How can a small helical protein grip a surface crowded with charges of both signs? This site on a bacterial DUF2862 domain-containing protein mixes arginines and acidic residues with a few nonpolar side chains on its strands. Water already solvates the charged groups well, so a binder must repay the cost of covering them.

Target sequence: MNATTKTNRRLTPGTQVVSREDGEPGRIVRVCTFRRNGIDAWSYLVDTAAGREIWEVGELFVPTQA

Starting minibinder, 85 residues: GNNKKSDKELDEIEEEFLEMMKKLGENAPEYMEDEKKKILEEFLNLIEKIRKNGGKVSDEDIEKGLEIARKQRELRRKIRKLKLQ

A model of the two together, with the target as the first chain:
């Protein structure tokens, strides 16, 4: 099984994620859908220890579990 | 889907962002308060514009919202760096 994961698929609320930028953990609360440049797009509302933030699809990953 | 938000959805989005900014401000030094206020003003103006447009969210509104979210993350990152010093 490939160890590298690309999370281009839409994640669901409750999924635990990690920021690619600083390693901060969070949990998806809601998927925020919209159209961007005529294309369906989304972002994530994420609960973190510092509060809720909006993270873009490319700014997070789902940590691998053994 | 259409980019349209009901009044209830807009109220929920506003409440969530205000809570995000409140938590941000709990750790921010006073000299960053102007930057926090500017971000909050941009958000509230965007929400009001959408409300006046019947809840319709234009492409421009989407880009502005993403810009605001980026500014909020960048401000939080600055605050986090100060706490590490």
């Amino acid at each position: 099984m490939n160890a590298t994961t690309k999370t281009n698929r839409r994640l669901t609320p409750g999924t635990q994620v990690v920021s690619r930028e600083d390693g901060e953990p969070g949990r998806i609360v809601r998927v925020c859908t919209f159209r961007r440049n005529g294309i369906d797009a989304w972002s994530y509302l994420v609960d973190t220890a510092a509060g809720r933030e909006i993270w873009e699809v490319g700014e997070l990953f789902v940590p691998t579990q053994a | 889907g259409n980019n349209k938000k009901s009044d209830k959805e807009l109220d929920e989005i506003e409440e969530e962002f205000l809570e995000m900014m409140k938590k941000l401000g709990e750790n921010a030094p006073e000299y960053m308060e102007d930057e926090k206020k500017k971000i909050l003003e941009e958000f509230l103006n965007l929400i009001e514009k959408i409300r006046k447009n019947g809840g319709k969210v234009s492409d421009e509104d989407i880009e502005k919202g993403l810009e605001i979210a980026r500014k909020q993350r960048e401000l939080r990152r600055k605050i986090r760096k100060l706490k590490l010093q």

All structures here are computed, so read every effect on binding as a prediction, not a measurement. Each round mutates the baseline, the best design so far.

## Round 1: Positions 16, 63 and 76

Binder E16 forms salt bridges with target R30 and R52, binder E63 with target R36, and binder R76 with target E24 and E53. What do E16->A, E63->Q and R76->K do?

Predicted affinity falls, and the baseline stays. No reliable bound structure emerges. Removing two acids that face target arginines may be responsible.

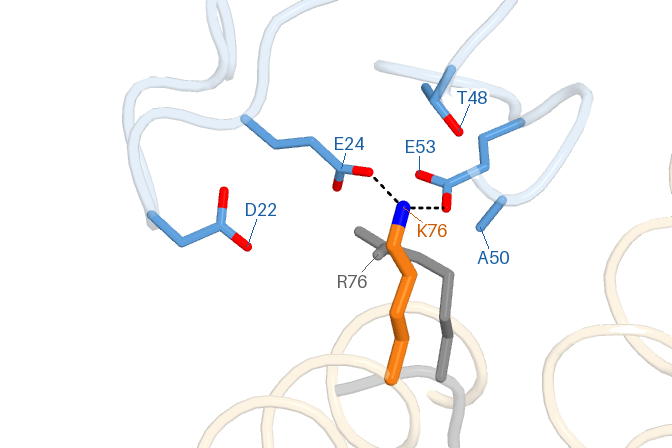
R76->K, with the old side chain gray, the new one orange, and target residues including E24 and E53 blue. Dashes in these pictures mark polar contacts in a single prediction; the text follows the consensus of the predictions, so the two can differ.

## Round 2: Three arginines

Binder R73 pairs with target E59, while binder R76 and R80 share target E24. How does the design respond to R73->E, R76->V and R80->S?

Predicted binding is weaker, so the mutations are dropped. The binder's placement is uncertain, but trading three positive charges for a negative one probably suits this acidic patch poorly.

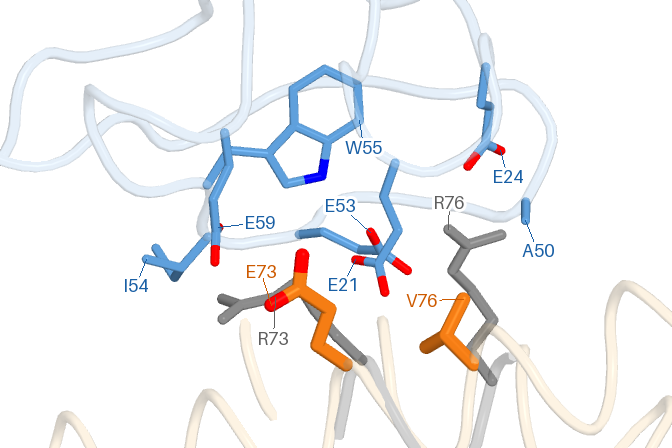
R73->E and R76->V, overlaid on the baseline pose near target E24, E53 and E59.

## Round 3: Position 23

Binder K23 rests against target A50 and G51. Does K23->F make a difference?

Predicted affinity is about the same, and lysine stays. The ring touches only target A50, suggesting that this position contributes little.

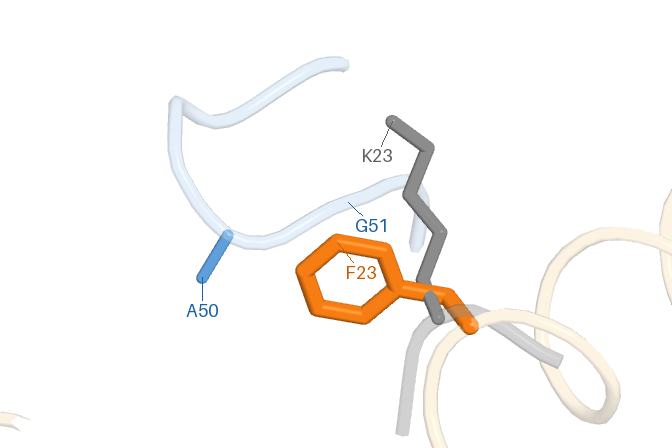
K23->F beside target A50 and G51.

## Round 4: Three glutamates

Binder E12 has no steady partner, whereas E16 and E63 pair with the target's arginines. What follows from E12->D, E16->Y and E63->N?

The set is predicted to weaken binding and is discarded. There is no dependable pose to inspect, though the loss of the same two acids as in round 1 may matter.

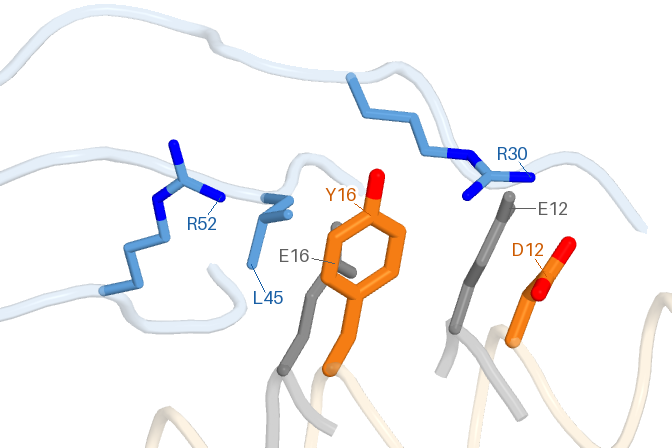
E16->Y and E12->D near target R30, L45 and R52.

## Round 5: Two histidines

Binder M20 lies against target R52 and E53, and binder R76 bridges target E24 and E53. What happens with M20->H and R76->H?

Predicted binding is essentially unchanged, so the baseline stands. Binder H20 touches target R52, and binder H76 hydrogen-bonds to target E53 and the A50 backbone. These bonds may compensate for the lost salt bridges.

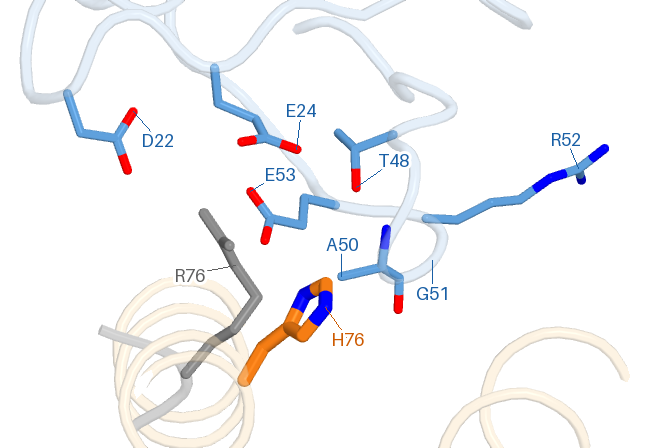
R76->H near target A50, G51 and E53.

## Round 6: Position 76

What if R76->N alone replaces the binder arginine that pairs with target E24 and E53?

Predicted affinity rises sharply, making this the baseline. Binder N76 fits against target A50 and hydrogen-bonds to target E53. Binder Q72, R77 and R80 gain contacts with target R52, D22 and A50, respectively, although binder E16 loses its bridge to target R52. A shorter polar residue probably lets helix 3 settle more closely.

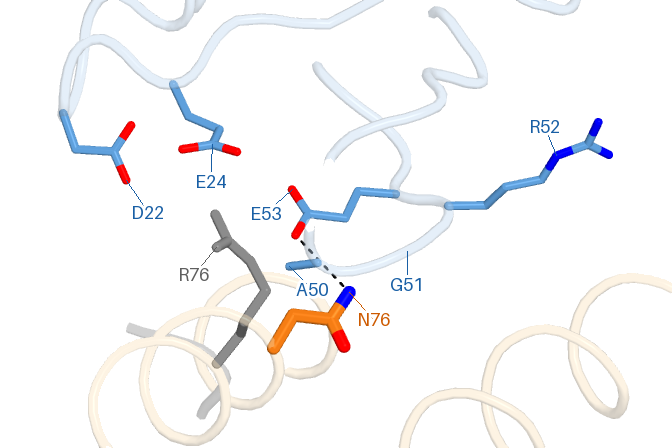
R76->N among target E24, A50 and E53.

## Round 7: Positions 16, 77 and 80

Binder E16 now pairs with target R30, binder R77 with target E21 and D22, and binder R80 with target D22 and E24. How do E16->N, R77->E and R80->I fare?

Predicted binding is much weaker, and the set is rejected. The complex cannot be modeled confidently, but a glutamate at 77 would plausibly repel the target's acidic loop.

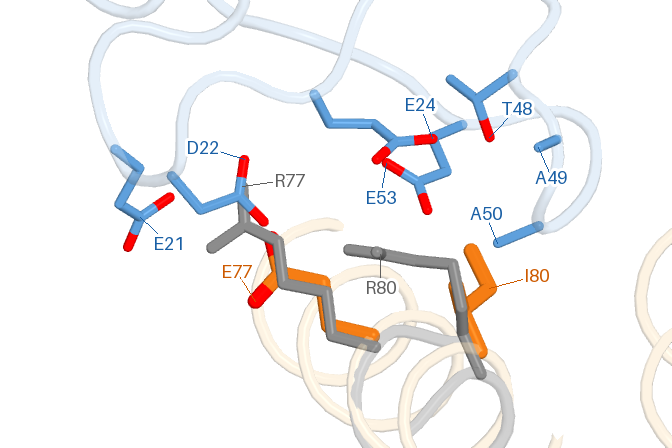
R77->E and R80->I, overlaid on the baseline pose near target E21, D22 and E24.

## Round 8: Position 77

Besides its salt bridges, binder R77 hydrogen-bonds to target S19. What does R77->K do?

Predicted affinity is lower, so arginine stays. Lysine keeps the bridge to target E21 but loses S19 and D22. Arginine's broad guanidinium group likely serves several partners better than a single amine can.

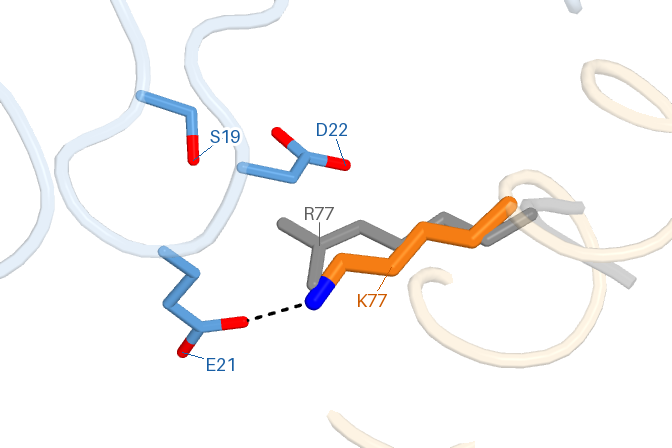
R77->K beside target S19, E21 and D22.

## Round 9: Positions 59, 69 and 72

Binder D59 and Q72 hydrogen-bond to the target backbone at N37 and R52, and binder A69 touches target I54. Where do D59->N, A69->W and Q72->W lead?

Predicted affinity falls steeply, leaving the baseline in place. No trustworthy pose results; two tryptophans may be too bulky this close to the target strand.

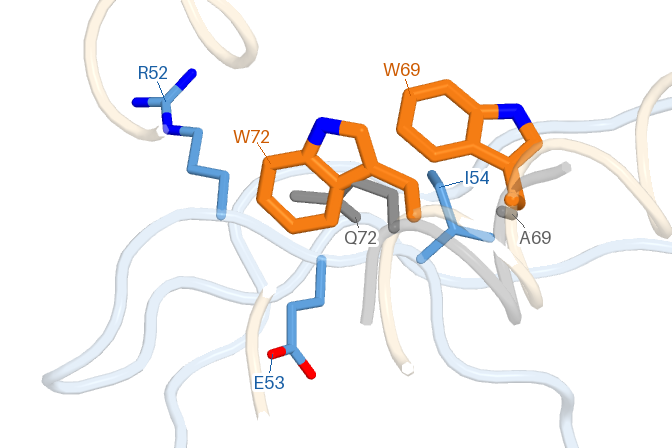
Q72->W and A69->W near target R52, E53 and I54.

## Round 10: Positions 59, 73 and 77

Binder R73 pairs with target E59 and leans on target E53 and W55. Binder D59 meets target N37, and binder R77 the acidic loop. What about D59->Y, R73->F and R77->N?

They are predicted to weaken binding greatly and are not kept. The binding geometry is unresolved, but lost salt bridges are a plausible cause.

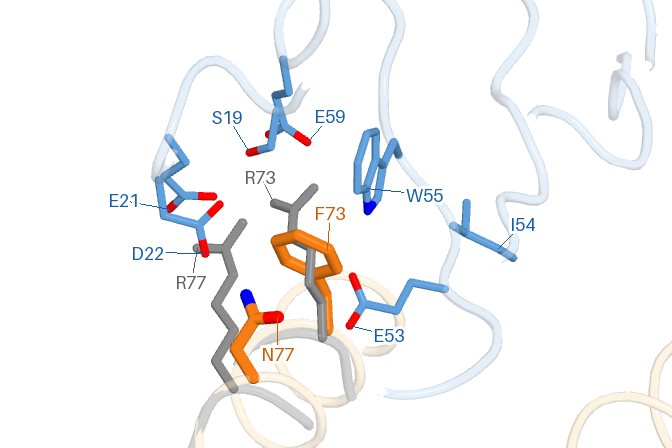
R77->N and R73->F, overlaid on the baseline pose near target E21, D22 and E59.

## Round 11: Position 73

How does R73->Q alone compare, given that binder arginine's contacts with target E53, W55 and E59?

Predicted binding is weaker, and arginine remains. Glutamine touches target W55 and hydrogen-bonds to target E59 and the I54 backbone, while binder R77 loses target D22. Neutral hydrogen bonds apparently fall short of the charge pair here.

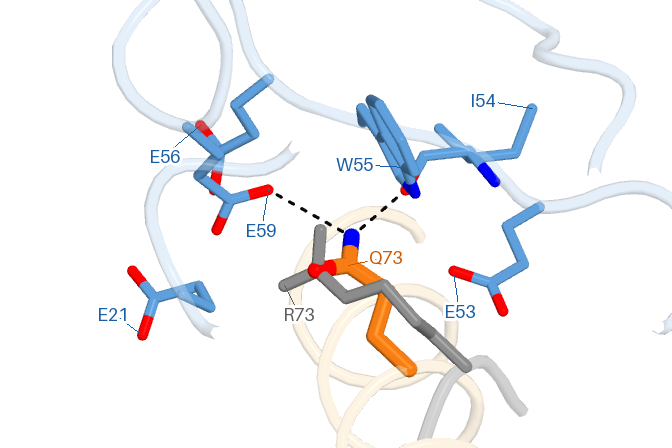
R73->Q near target I54, W55 and E59.

## Round 12: Positions 66, 72 and 80

Binder L66 touches target R36 and E56, binder Q72 the target R52 backbone, and binder R80 target D22, E24 and A50. What comes of L66->D, Q72->I and R80->D?

Predicted affinity is far lower, so none is retained. With no convincing pose, one can only suspect repulsion between the new aspartates and the target's acids.

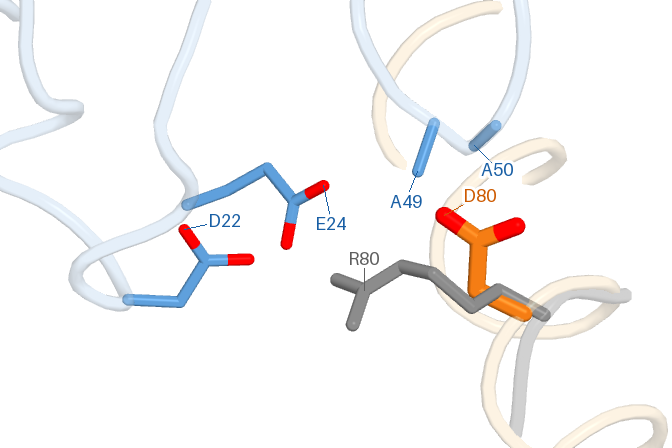
R80->D, overlaid on the baseline pose near target D22 and E24.

## Round 13: Positions 23 and 66

Binder K23 now lacks a steady contact, and binder L66 sits against target R36 and E56. What is the effect of K23->H with L66->F?

The pair is predicted to strengthen binding and joins the baseline. Binder H23 has no lasting partner, while F66 spans target F34, R36, S43, I54 and E56. Broader packing may explain the gain, though neither mutation is tested alone.

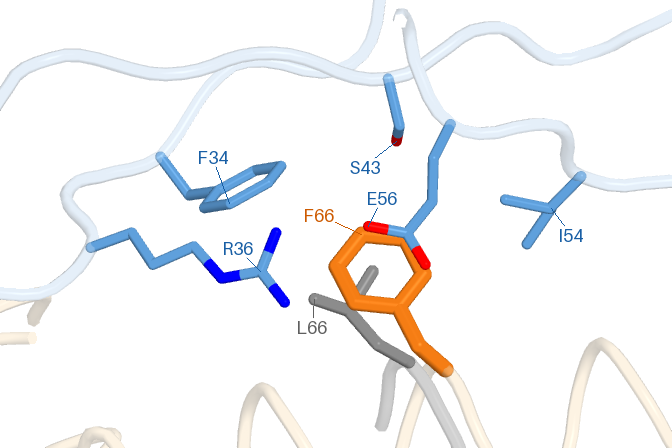
L66->F among target F34, R36, S43, I54 and E56.

## Round 14: Positions 1, 16 and 80

Binder G1 has no regular contact, E16 meets target R30 and L45, and binder R80 meets target E24, A49 and A50. How do G1->S, E16->I and R80->H perform?

Predicted affinity is higher, and all three carry forward. Binder S1 grazes target R35, while binder I16 and H80 keep their other neighbors but I16 only lies against target R30 and H80 loses target E24. Binder M20 gains target L45 and I54, so better nonpolar packing may outweigh the lost salt bridges.

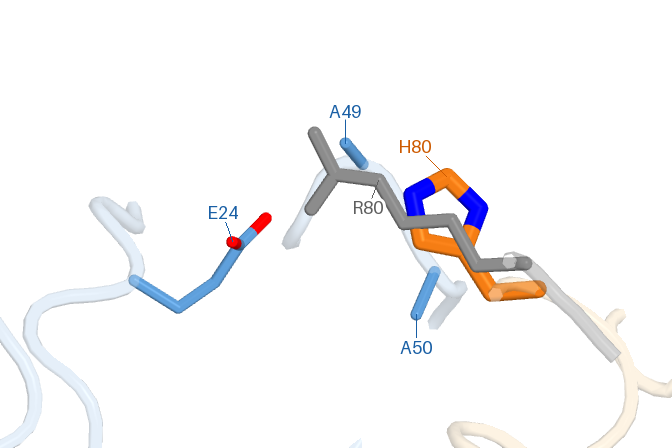
R80->H near target E24, A49 and A50.

## Round 15: Positions 4, 5 and 72

Binder K4 has no stable partner, while K5 and Q72 hydrogen-bond to the target backbone at T33 and R52. What do K4->L, K5->F and Q72->H bring?

Predicted binding is stronger, and the baseline takes all three. Binder L4 stays free, F5 brushes target F34, and binder H72 rests on target E53. Binder R73 gains a bridge to target E21. These shifts do not clearly explain the improvement.

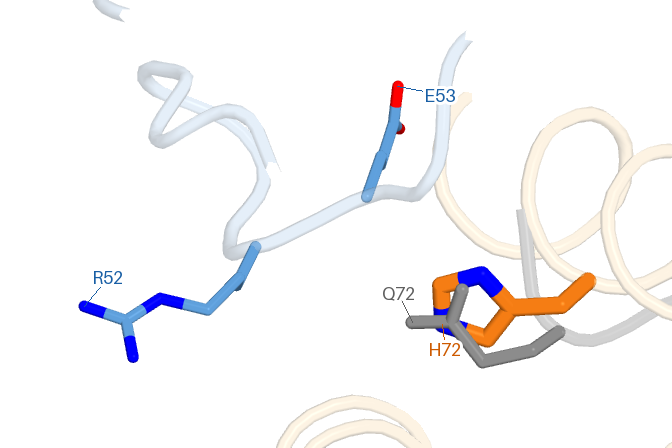
Q72->H beside target R52 and E53.

## Round 16: Position 20

Binder M20 now nestles against target R52 and I54. What does M20->W change?

Predicted affinity falls a long way, so methionine stays. Tryptophan touches target L45 and I54, but binder I16 loses target L45 and binder H72 loses target E53. The large, rigid ring probably displaces its neighbors.

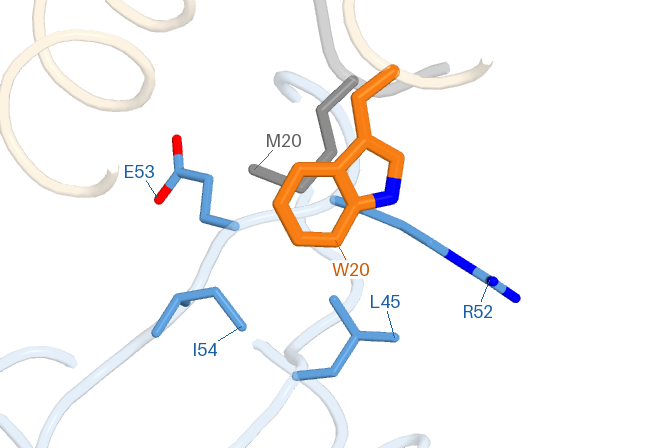
M20->W near target L45, R52 and I54.

## What the target wants

The best design comes from round 15, with far higher predicted affinity than the start and a confidently modeled interface.

Final sequence: SNNLFSDKELDEIEEIFLEMMKHLGENAPEYMEDEKKKILEEFLNLIEKIRKNGGKVSDEDIEKGFEIARKHRELNRKIHKLKLQ

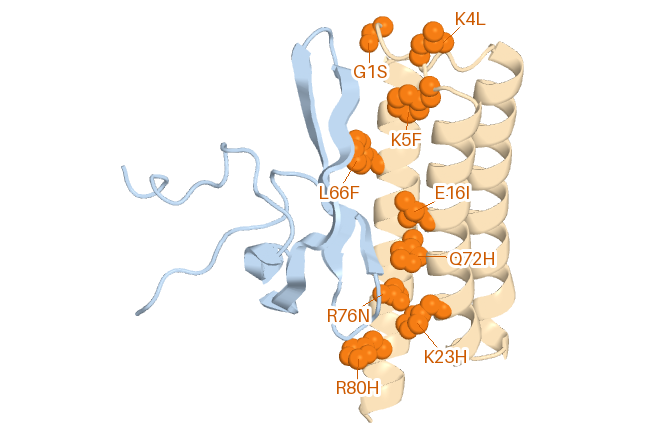
The final complex, with the target pale blue, the binder pale orange and mutated side chains as orange spheres.

The predictions favor an interface carried mainly by binder helix 3. Single mutations support arginines at 73 and 77, facing target E21, D22, E53 and E59, and a compact, polar asparagine at 76, beside target A50 and E53.

Grouped mutations give less direct support for binder F66 near target F34 and I54, binder I16 on target L45, and histidines at binder 72 and 80. The modeled interface also keeps binder E63 paired with target R36, and the binder's small A69 and flexible M20 against target I54.

The predictions disfavor tryptophan at binder 20 and, less certainly, at 69 and 72, along with acids at 73, 77 or 80, where the target is already negatively charged.